Engineer: Which surface does the binder cover? The target is an RNA-binding protein from Alphaproteobacteria, possibly one domain of it, and the binder is an antibody Fv.

Target: MKPGRQRLDKWLWFTRFARSRSLAAALVEDGFVRVNGTRIDNPAKGIAIGDVVTVAAAHGTAAVRVIALGERRGPAPEAQRLYADLSAGRNAVPDDQD

Starting design: VH: QVQLQESGPGLVKPSETLSLTCTVSGFLIDAYFYHWVRQAPGKGLEWLGVISTDGITFYNTPFTSRLTISVDTSKNQFSLKLSSVTAADTAVYYCARGRLSGIEHWGQGTLVTVSS VL: EIVLTQSPDFQSVTPKEKVTITCRASQSVSKRLHWYQQKPDQSPKLLIKHASTLQSGIPSRFSGSGSGTDFTLTINSLEAEDAATYYCQQNSDLPITFGQGTKLEIK

In silico complex, binder last:
Amino acid sequence: MKPGRQRLDKWLWFTRFARSRSLAAALVEDGFVRVNGTRIDNPAKGIAIGDVVTVAAAHGTAAVRVIALGERRGPAPEAQRLYADLSAGRNAVPDDQD
Amino acid sequence: QVQLQESGPGLVKPSETLSLTCTVSGFLIDAYFYHWVRQAPGKGLEWLGVISTDGITFYNTPFTSRLTISVDTSKNQFSLKLSSVTAADTAVYYCARGRLSGIEHWGQGTLVTVSS
Amino acid sequence: EIVLTQSPDFQSVTPKEKVTITCRASQSVSKRLHWYQQKPDQSPKLLIKHASTLQSGIPSRFSGSGSGTDFTLTINSLEAEDAATYYCQQNSDLPITFGQGTKLEIK
Repeated sequence: MKPGRQRLDKWLWFTRFARSRSLAAALVEDGFVRVNGTRIDNPAKGIAIGDVVTVAAAHGTAAVRVIALGERRGPAPEAQRLYADLSAGRNAVPDDQD
Repeated sequence: QVQLQESGPGLVKPSETLSLTCTVSGFLIDAYFYHWVRQAPGKGLEWLGVISTDGITFYNTPFTSRLTISVDTSKNQFSLKLSSVTAADTAVYYCARGRLSGIEHWGQGTLVTVSS
Repeated sequence: EIVLTQSPDFQSVTPKEKVTITCRASQSVSKRLHWYQQKPDQSPKLLIKHASTLQSGIPSRFSGSGSGTDFTLTINSLEAEDAATYYCQQNSDLPITFGQGTKLEIK
């Protein structure tokens, strides 16, 4: 991996968007993830600080900006410092309730 | 051997919530994806949505306001709630397991009728 | 949302004939197109993944081809047990979608 880049599946795991590396890879391969508006199906896609990552979900966070690359899968407060939530104050899915 | 079985009331009144449970047997609910798909009598397959074991969901566009899919790994179950039902929601409901690139395991289906 | 349009909607066929079912996508799905068989009163059964990969336990008379927007399911010598409705499904983008179905009947 080039300097300043990290595998998308690893980053999703470090940030706790996925509980395991294999689930993170499956989410990417199956079309749940966009990077800078483009659907990415390669879990090894290198991402960098400043990229916008979108994880498709029925509720909650739809888009985040990469603030830092991860070094480990740390506790939730550490994981949350790796990204900025761009959907704060907006509904990332159609207006509805579960 | 993987087996999925839908359970829940077969009759639901209009405006109420349709609630179904899928029990997975033969092994524990594992990673990847679990789906709900329905089929109105005489009609085609309609994908409702999917959940991962981490609880990540995606709902088909017409259902985003009414649909909740959840998973309980301790019970080896995942579930469907569809609120505010009408006669148009009458269908056979299937639960299923597999990647989005080919859904391999399907339950037998359960008919839910929405009627007064 | 990607719309899949199958053709024909219905076909009455004679045993041992070659049968061709088409699926056309509203935009390219590359090879992310899968085929299912649903016999009367049964759950769907996955036949083919990724346009052409035949699943374990599926008879070799079934085959699939295509990429992009145009896909074909072929049954080279129809058996009576193949009377069913066939669906294509894409996972190139979310939501995944199914075609409207093609019903095959004998005779």

Analyst: It covers a helix and the neighbouring loops. The target offers a hydrophobic patch at L23, A26, L27 and F32, the acidic pair E29 and D30, and further charges at R34, R39 and D41. Binder residues carry the label heavy or light, target residues carry neither, and numbering is sequential along each chain. All the structures and binding outcomes here are computed, not measured.

Engineer: What does heavy L100R, in CDR-H3, do to the starting design?

Analyst: Predicted binding is improved. The leucine rests against target D30 and F32. The arginine instead lies along E29 and forms a salt bridge with it, keeping the backbone hydrogen bond to D30. The pose also shifts: light R32 escapes the like charge of target R39 and hydrogen bonds to the E29 backbone. Either change may contribute. This mutant becomes the best design so far.

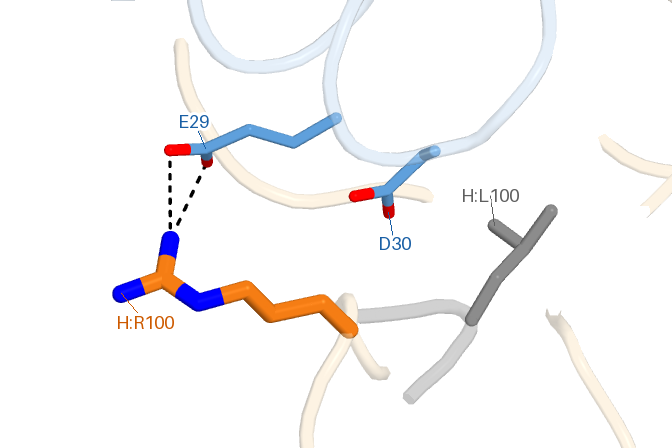
Heavy L100R near target E29 and D30, with the old binder laid onto the new pose, the old side chain gray, the new one orange and target residues blue. The close-ups each come from a single predicted structure, whose polar contacts are dashed; the text goes by what most predictions agree on, which may be fewer bonds.

Engineer: And adding light R32H, in CDR-L1?

Analyst: Predicted binding is essentially unchanged. The arginine's salt bridge with target D41 and its bond to the E29 backbone disappear, and the histidine only grazes D41. Those contacts seem to bring little net benefit in this pose. The edit is not kept.

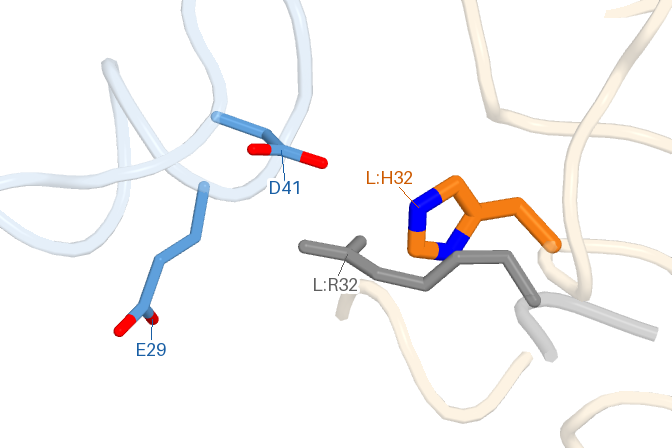
Light R32H beside target E29 and D41.

Engineer: What about heavy A31Q, R99I and R100Y together?

Analyst: They are expected to hurt badly. Beforehand, heavy A31 touches target S22, heavy R99 pairs with E29 and D30, and heavy R100 pairs with E29. The mutant cannot be placed reliably, so its contacts are unknown. Removing two positive charges opposite an acidic pair is a plausible cause, but the three edits are not separated.

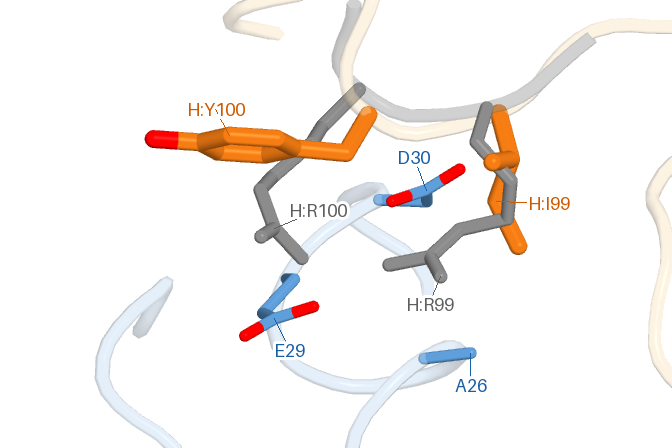
Heavy R100Y and R99I, laid onto the earlier pose, with target A26, E29 and D30.

Engineer: How does heavy R100L fare with light R32H and light S92E?

Analyst: The combination improves predicted binding. Heavy L100 gives up the E29 salt bridge and returns to target D30 and F32. Light H32 hydrogen bonds to R39 and D41, replacing the arginine's links to E29 and D41. In CDR-L3, where serine hardly reaches R39, light E92 holds it through a salt bridge and a backbone hydrogen bond. Light N91 also gains bonds to D30 and R39. The light chain appears better matched to R39, though no single edit can take the credit. All three carry forward.

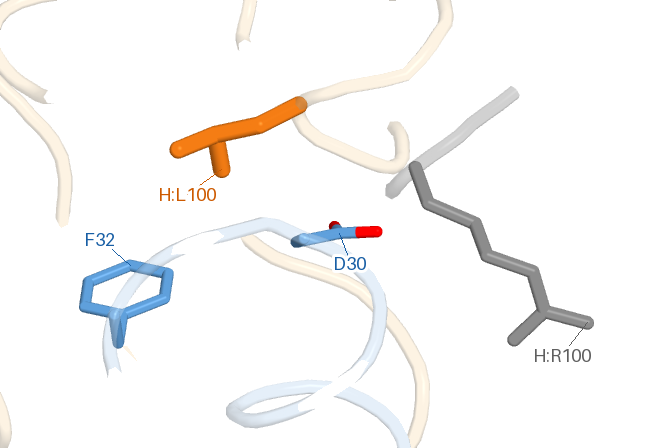
Heavy R100L with target D30 and F32, the old binder laid onto the new pose.

Engineer: What happens with heavy F33W, in CDR-H1?

Analyst: Predicted binding is sharply reduced. The phenylalanine sits among target L23, A26, L27, D30 and F32. Tryptophan keeps the hydrophobic contacts and adds a hydrogen bond to D30, but heavy V50 loses touch with F32. The larger ring may disturb a close fit, although the contacts alone hardly explain so large a drop.

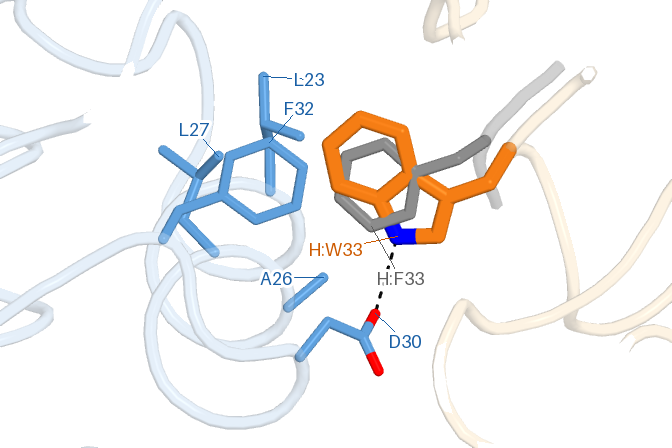
Heavy F33W among target L23, A26, L27, D30 and F32.

Engineer: And light N91G, in CDR-L3?

Analyst: That is expected to hurt a great deal. The asparagine hydrogen bonds to the backbone of target D30, while its own backbone bonds to R39. No dependable pose emerges for the mutant. Glycine removes the side chain and adds flexibility, which could undermine both links.

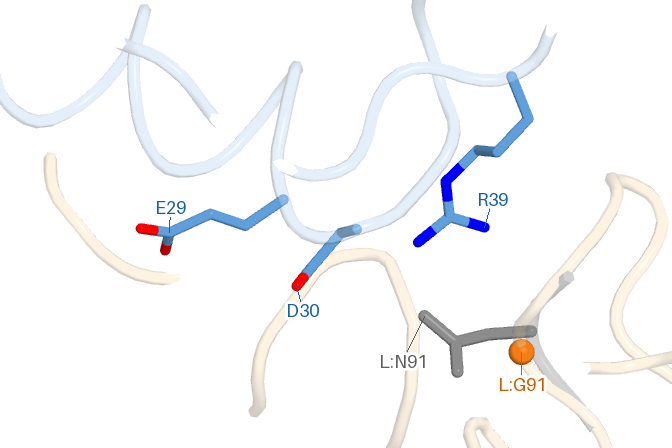
Light N91G, laid onto the earlier pose, with target E29, D30 and R39.

Engineer: What does heavy F33Y give?

Analyst: A large reduction in predicted binding. Tyrosine adds just a hydroxyl to the ring that lies on the target's hydrophobic patch, yet the mutant's placement becomes uncertain. Taken with tryptophan, this suggests a site with little tolerance for extra bulk or polarity. Heavy F33 stays.

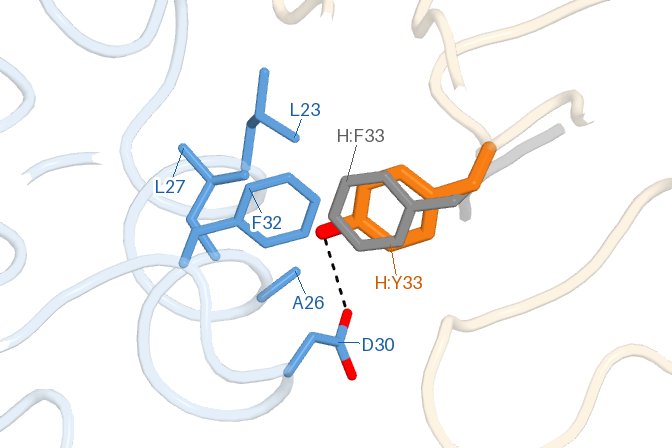
Heavy F33Y with target L23, A26, L27, D30 and F32.

Engineer: How about light H32A?

Analyst: Predicted binding is reduced. Histidine hydrogen bonds to target R39 and D41, whereas alanine makes no lasting contact, presumably because it is too short. Elsewhere, light L94 gains contact with target G31 and heavy F58 loses A57.

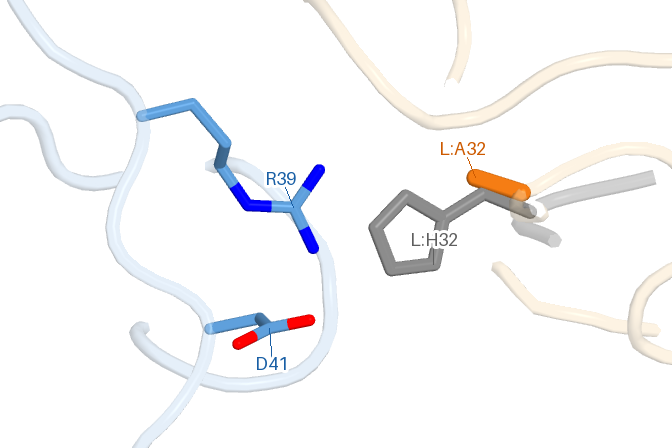
Light H32A near target R39 and D41.

Engineer: What follows from heavy R99Q, in CDR-H3?

Analyst: It is expected to hurt severely. Arginine lies against target A26 and D30 and forms salt bridges with both E29 and D30. Neutral glutamine retains only the packing against D30. Heavy S101 gains a hydrogen bond to D30 and heavy Y59 meets target H59, but these apparently cannot replace the charge pairing.

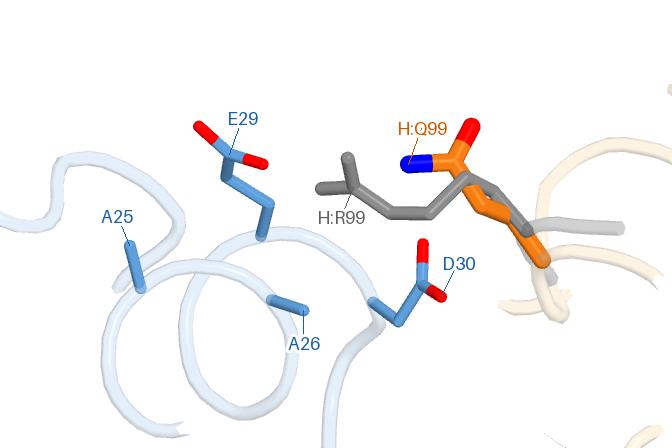
Heavy R99Q with target A25, A26, E29 and D30.

Engineer: And light H32Y?

Analyst: It leaves predicted binding about level. Tyrosine loses the hydrogen bond to target R39, but rests against R39 and D41 and still bonds to D41. That looks like an even exchange, and the best design so far keeps histidine.

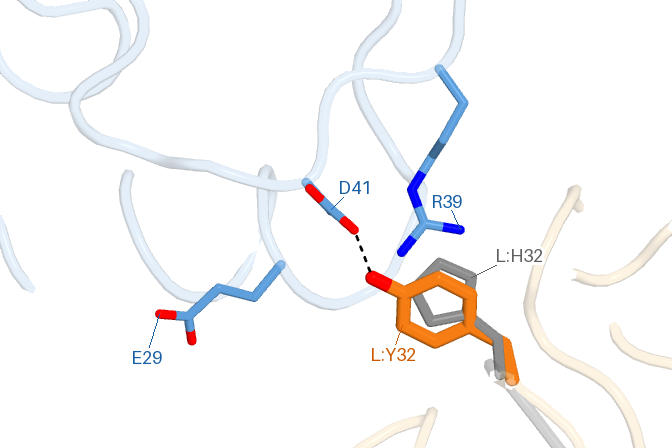
Light H32Y beside target E29, R39 and D41.

Engineer: What if heavy T53V, I56T and R99K come together?

Analyst: Predicted binding is greatly reduced. In CDR-H2, heavy T53 has no stable target contact and heavy I56 leans on L27, while heavy R99 in CDR-H3 bridges the acidic pair. The mutant has no trustworthy pose. A more polar neighbour for L27 or poorer charge pairing could be responsible, but this mutant cannot apportion the blame.

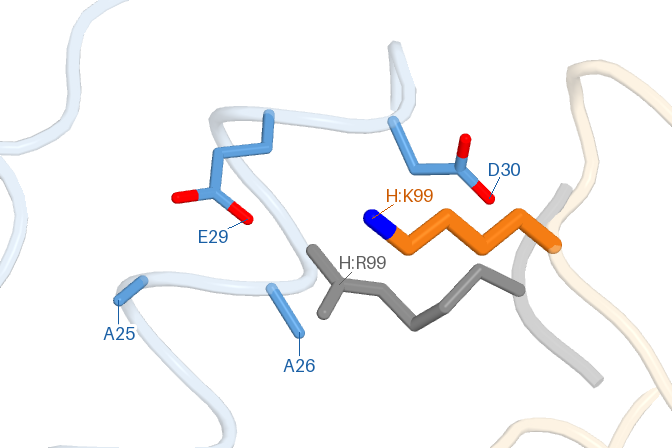
Heavy R99K, one of the three edits, with target A25, A26, E29 and D30.

Engineer: Where does light H32Q land?

Analyst: It is expected to hurt. Glutamine can form hydrogen bonds in principle, but here it only brushes target R39 and reproduces neither of the histidine's bonds to R39 and D41. Polarity alone seems insufficient without a shape that positions it.

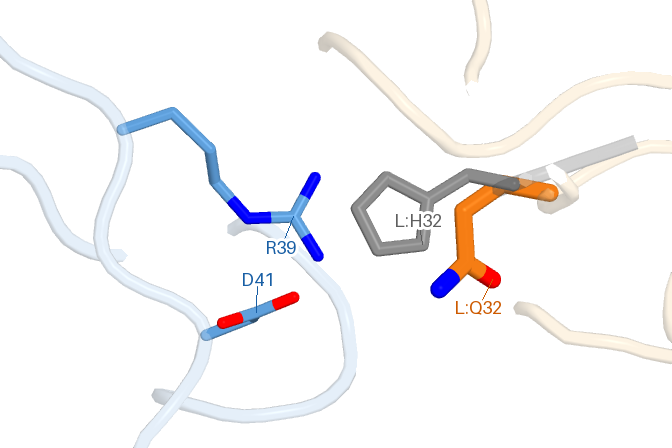
Light H32Q near target R39 and D41.

Engineer: What about heavy S101Y, in CDR-H3?

Analyst: There is no clear change in predicted binding. Serine scarcely meets target D30 and tyrosine settles against it, but light H32 loses its hydrogen bond to R39. The gain and loss may offset each other, and serine stays.

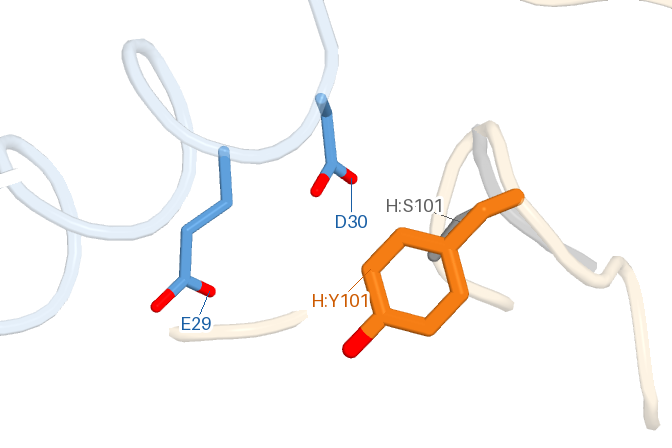
Heavy S101Y beside target E29 and D30.

Engineer: And heavy L100I?

Analyst: This edit reduces predicted binding. Both isomers touch target D30 and F32 and make the backbone hydrogen bond to D30, and heavy S101 even gains a bond to D30. The contacts do not explain the loss. Isoleucine branches closer to the backbone, which might fit this loop less comfortably.

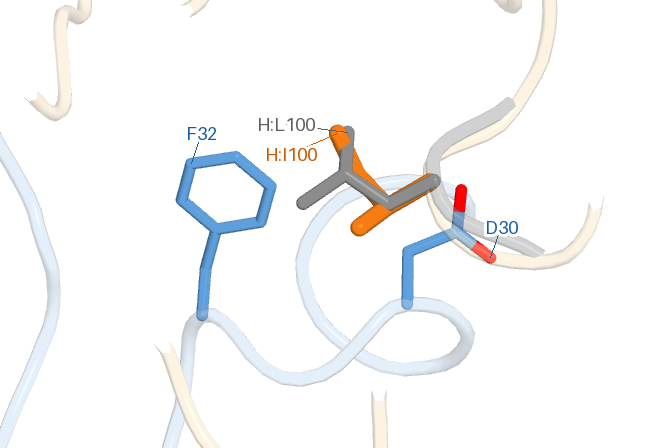
Heavy L100I against target D30 and F32.

Engineer: How does light H32W compare?

Analyst: Predicted binding is reduced. Tryptophan covers target R39 and D41 but hydrogen bonds to neither. Light E92 also loses its salt bridge with R39, and heavy F58 its contact with A57. Tryptophan, alanine and glutamine all lack a polar link to D41, which tyrosine preserves, so that link may be what matters in this setting.

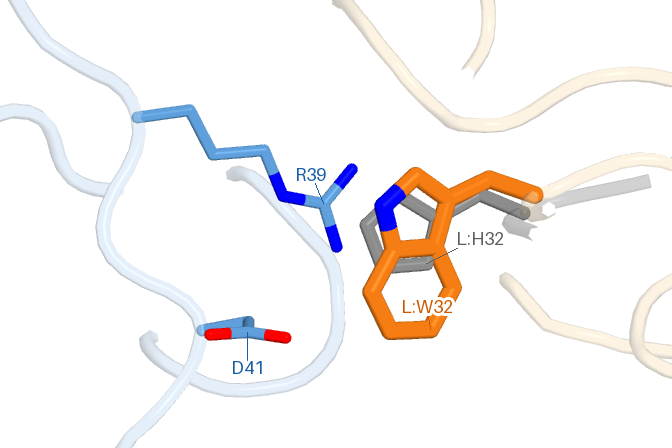
Light H32W with target R39 and D41.

Engineer: What does heavy R99K do alone?

Analyst: It is expected to hurt greatly. Lysine keeps the salt bridge with target E29 and still touches D30, but loses the D30 salt bridge and the A26 contact. Light H32 also lets go of R39. Arginine's broad guanidinium group seems able to span both acids where lysine's single amine cannot. This edit could by itself account for the drop seen alongside heavy T53V and I56T.

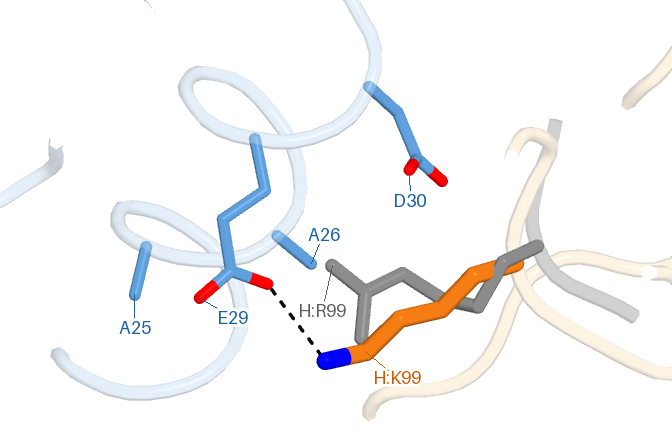
Heavy R99K with target A25, A26, E29 and D30.

Engineer: And light E92W?

Analyst: That is expected to help. Tryptophan gives up the salt bridge with target R39 and lies against that residue instead, preserving the backbone hydrogen bond. Light H32 leaves R39 and rests on D41, and light L94 picks up G31. An aromatic face suits arginine's flat, charged group, and may be worth more here than an ion pair competing with water. This mutant is now the best design so far.

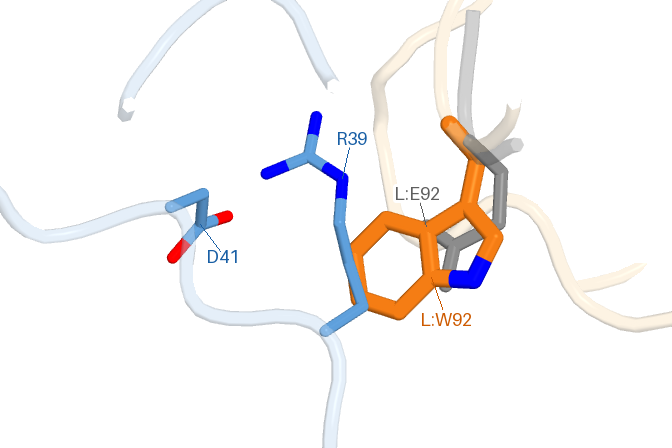
Light E92W beside target R39 and D41.

Engineer: What does heavy L100R do in this background?

Analyst: Here predicted binding is reduced. Arginine again trades packing against target D30 and F32 for a salt bridge with E29. This time heavy Y32 loses its contacts with S22, L23 and A26, although heavy A31 gains S22 and heavy I56 gains F32. The earlier benefit may have depended on easing the repulsion between light R32 and target R39, which this design no longer has. Leucine stays.

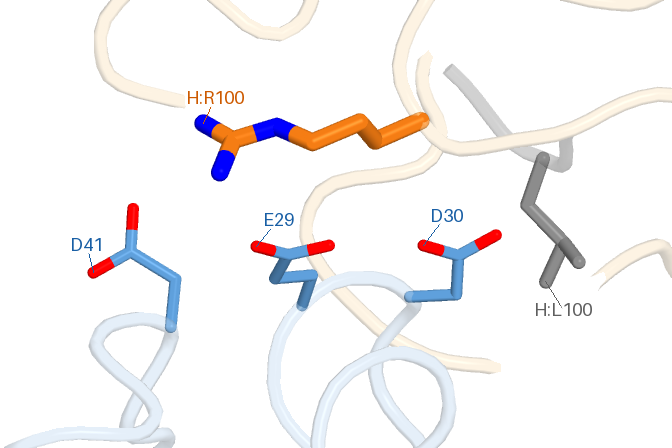
Heavy L100R with target E29, D30 and D41, the old binder laid onto the new pose.

Engineer: Which design is best overall?

Analyst: The one that differs from the start by light R32H and light S92W, with its heavy chain unchanged. Its predicted binding is greatly improved over the start, and confidence in the modelled interface is moderate.

Final design: VH: QVQLQESGPGLVKPSETLSLTCTVSGFLIDAYFYHWVRQAPGKGLEWLGVISTDGITFYNTPFTSRLTISVDTSKNQFSLKLSSVTAADTAVYYCARGRLSGIEHWGQGTLVTVSS VL: EIVLTQSPDFQSVTPKEKVTITCRASQSVSKHLHWYQQKPDQSPKLLIKHASTLQSGIPSRFSGSGSGTDFTLTINSLEAEDAATYYCQQNWDLPITFGQGTKLEIK

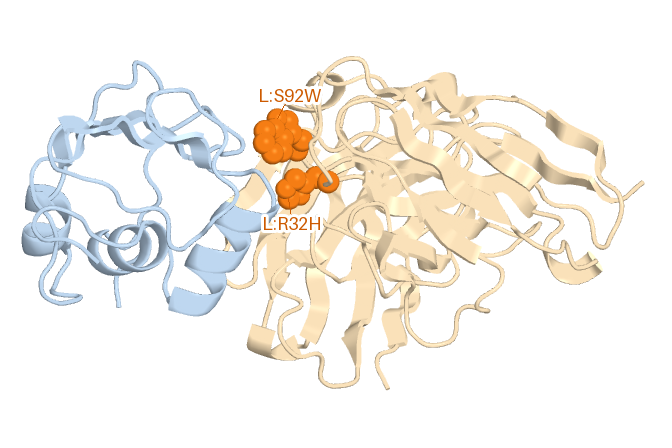
The whole final complex, with the target pale blue, the binder pale orange and the side chains that differ from the start as orange spheres.

Engineer: So what does this target want from a binder?

Analyst: The predictions favor phenylalanine at heavy 33 on the hydrophobic patch, arginine at heavy 99 across E29 and D30, and asparagine at light 91 linking D30 and R39. At light 92 they prefer tryptophan against R39, and at light 32 a ring that hydrogen bonds to D41: histidine, with tyrosine comparable when light 92 is glutamate. Alongside the final light chain, they favor leucine at heavy 100 against F32.

They argue against larger or more polar rings at heavy 33, lysine or glutamine at heavy 99, isoleucine at heavy 100, glycine at light 91, and alanine, glutamine or tryptophan at light 32. Even conservative edits can be costly in the predictions, and an added salt bridge, such as that of heavy R100, is expected to help or hurt depending on its neighbours.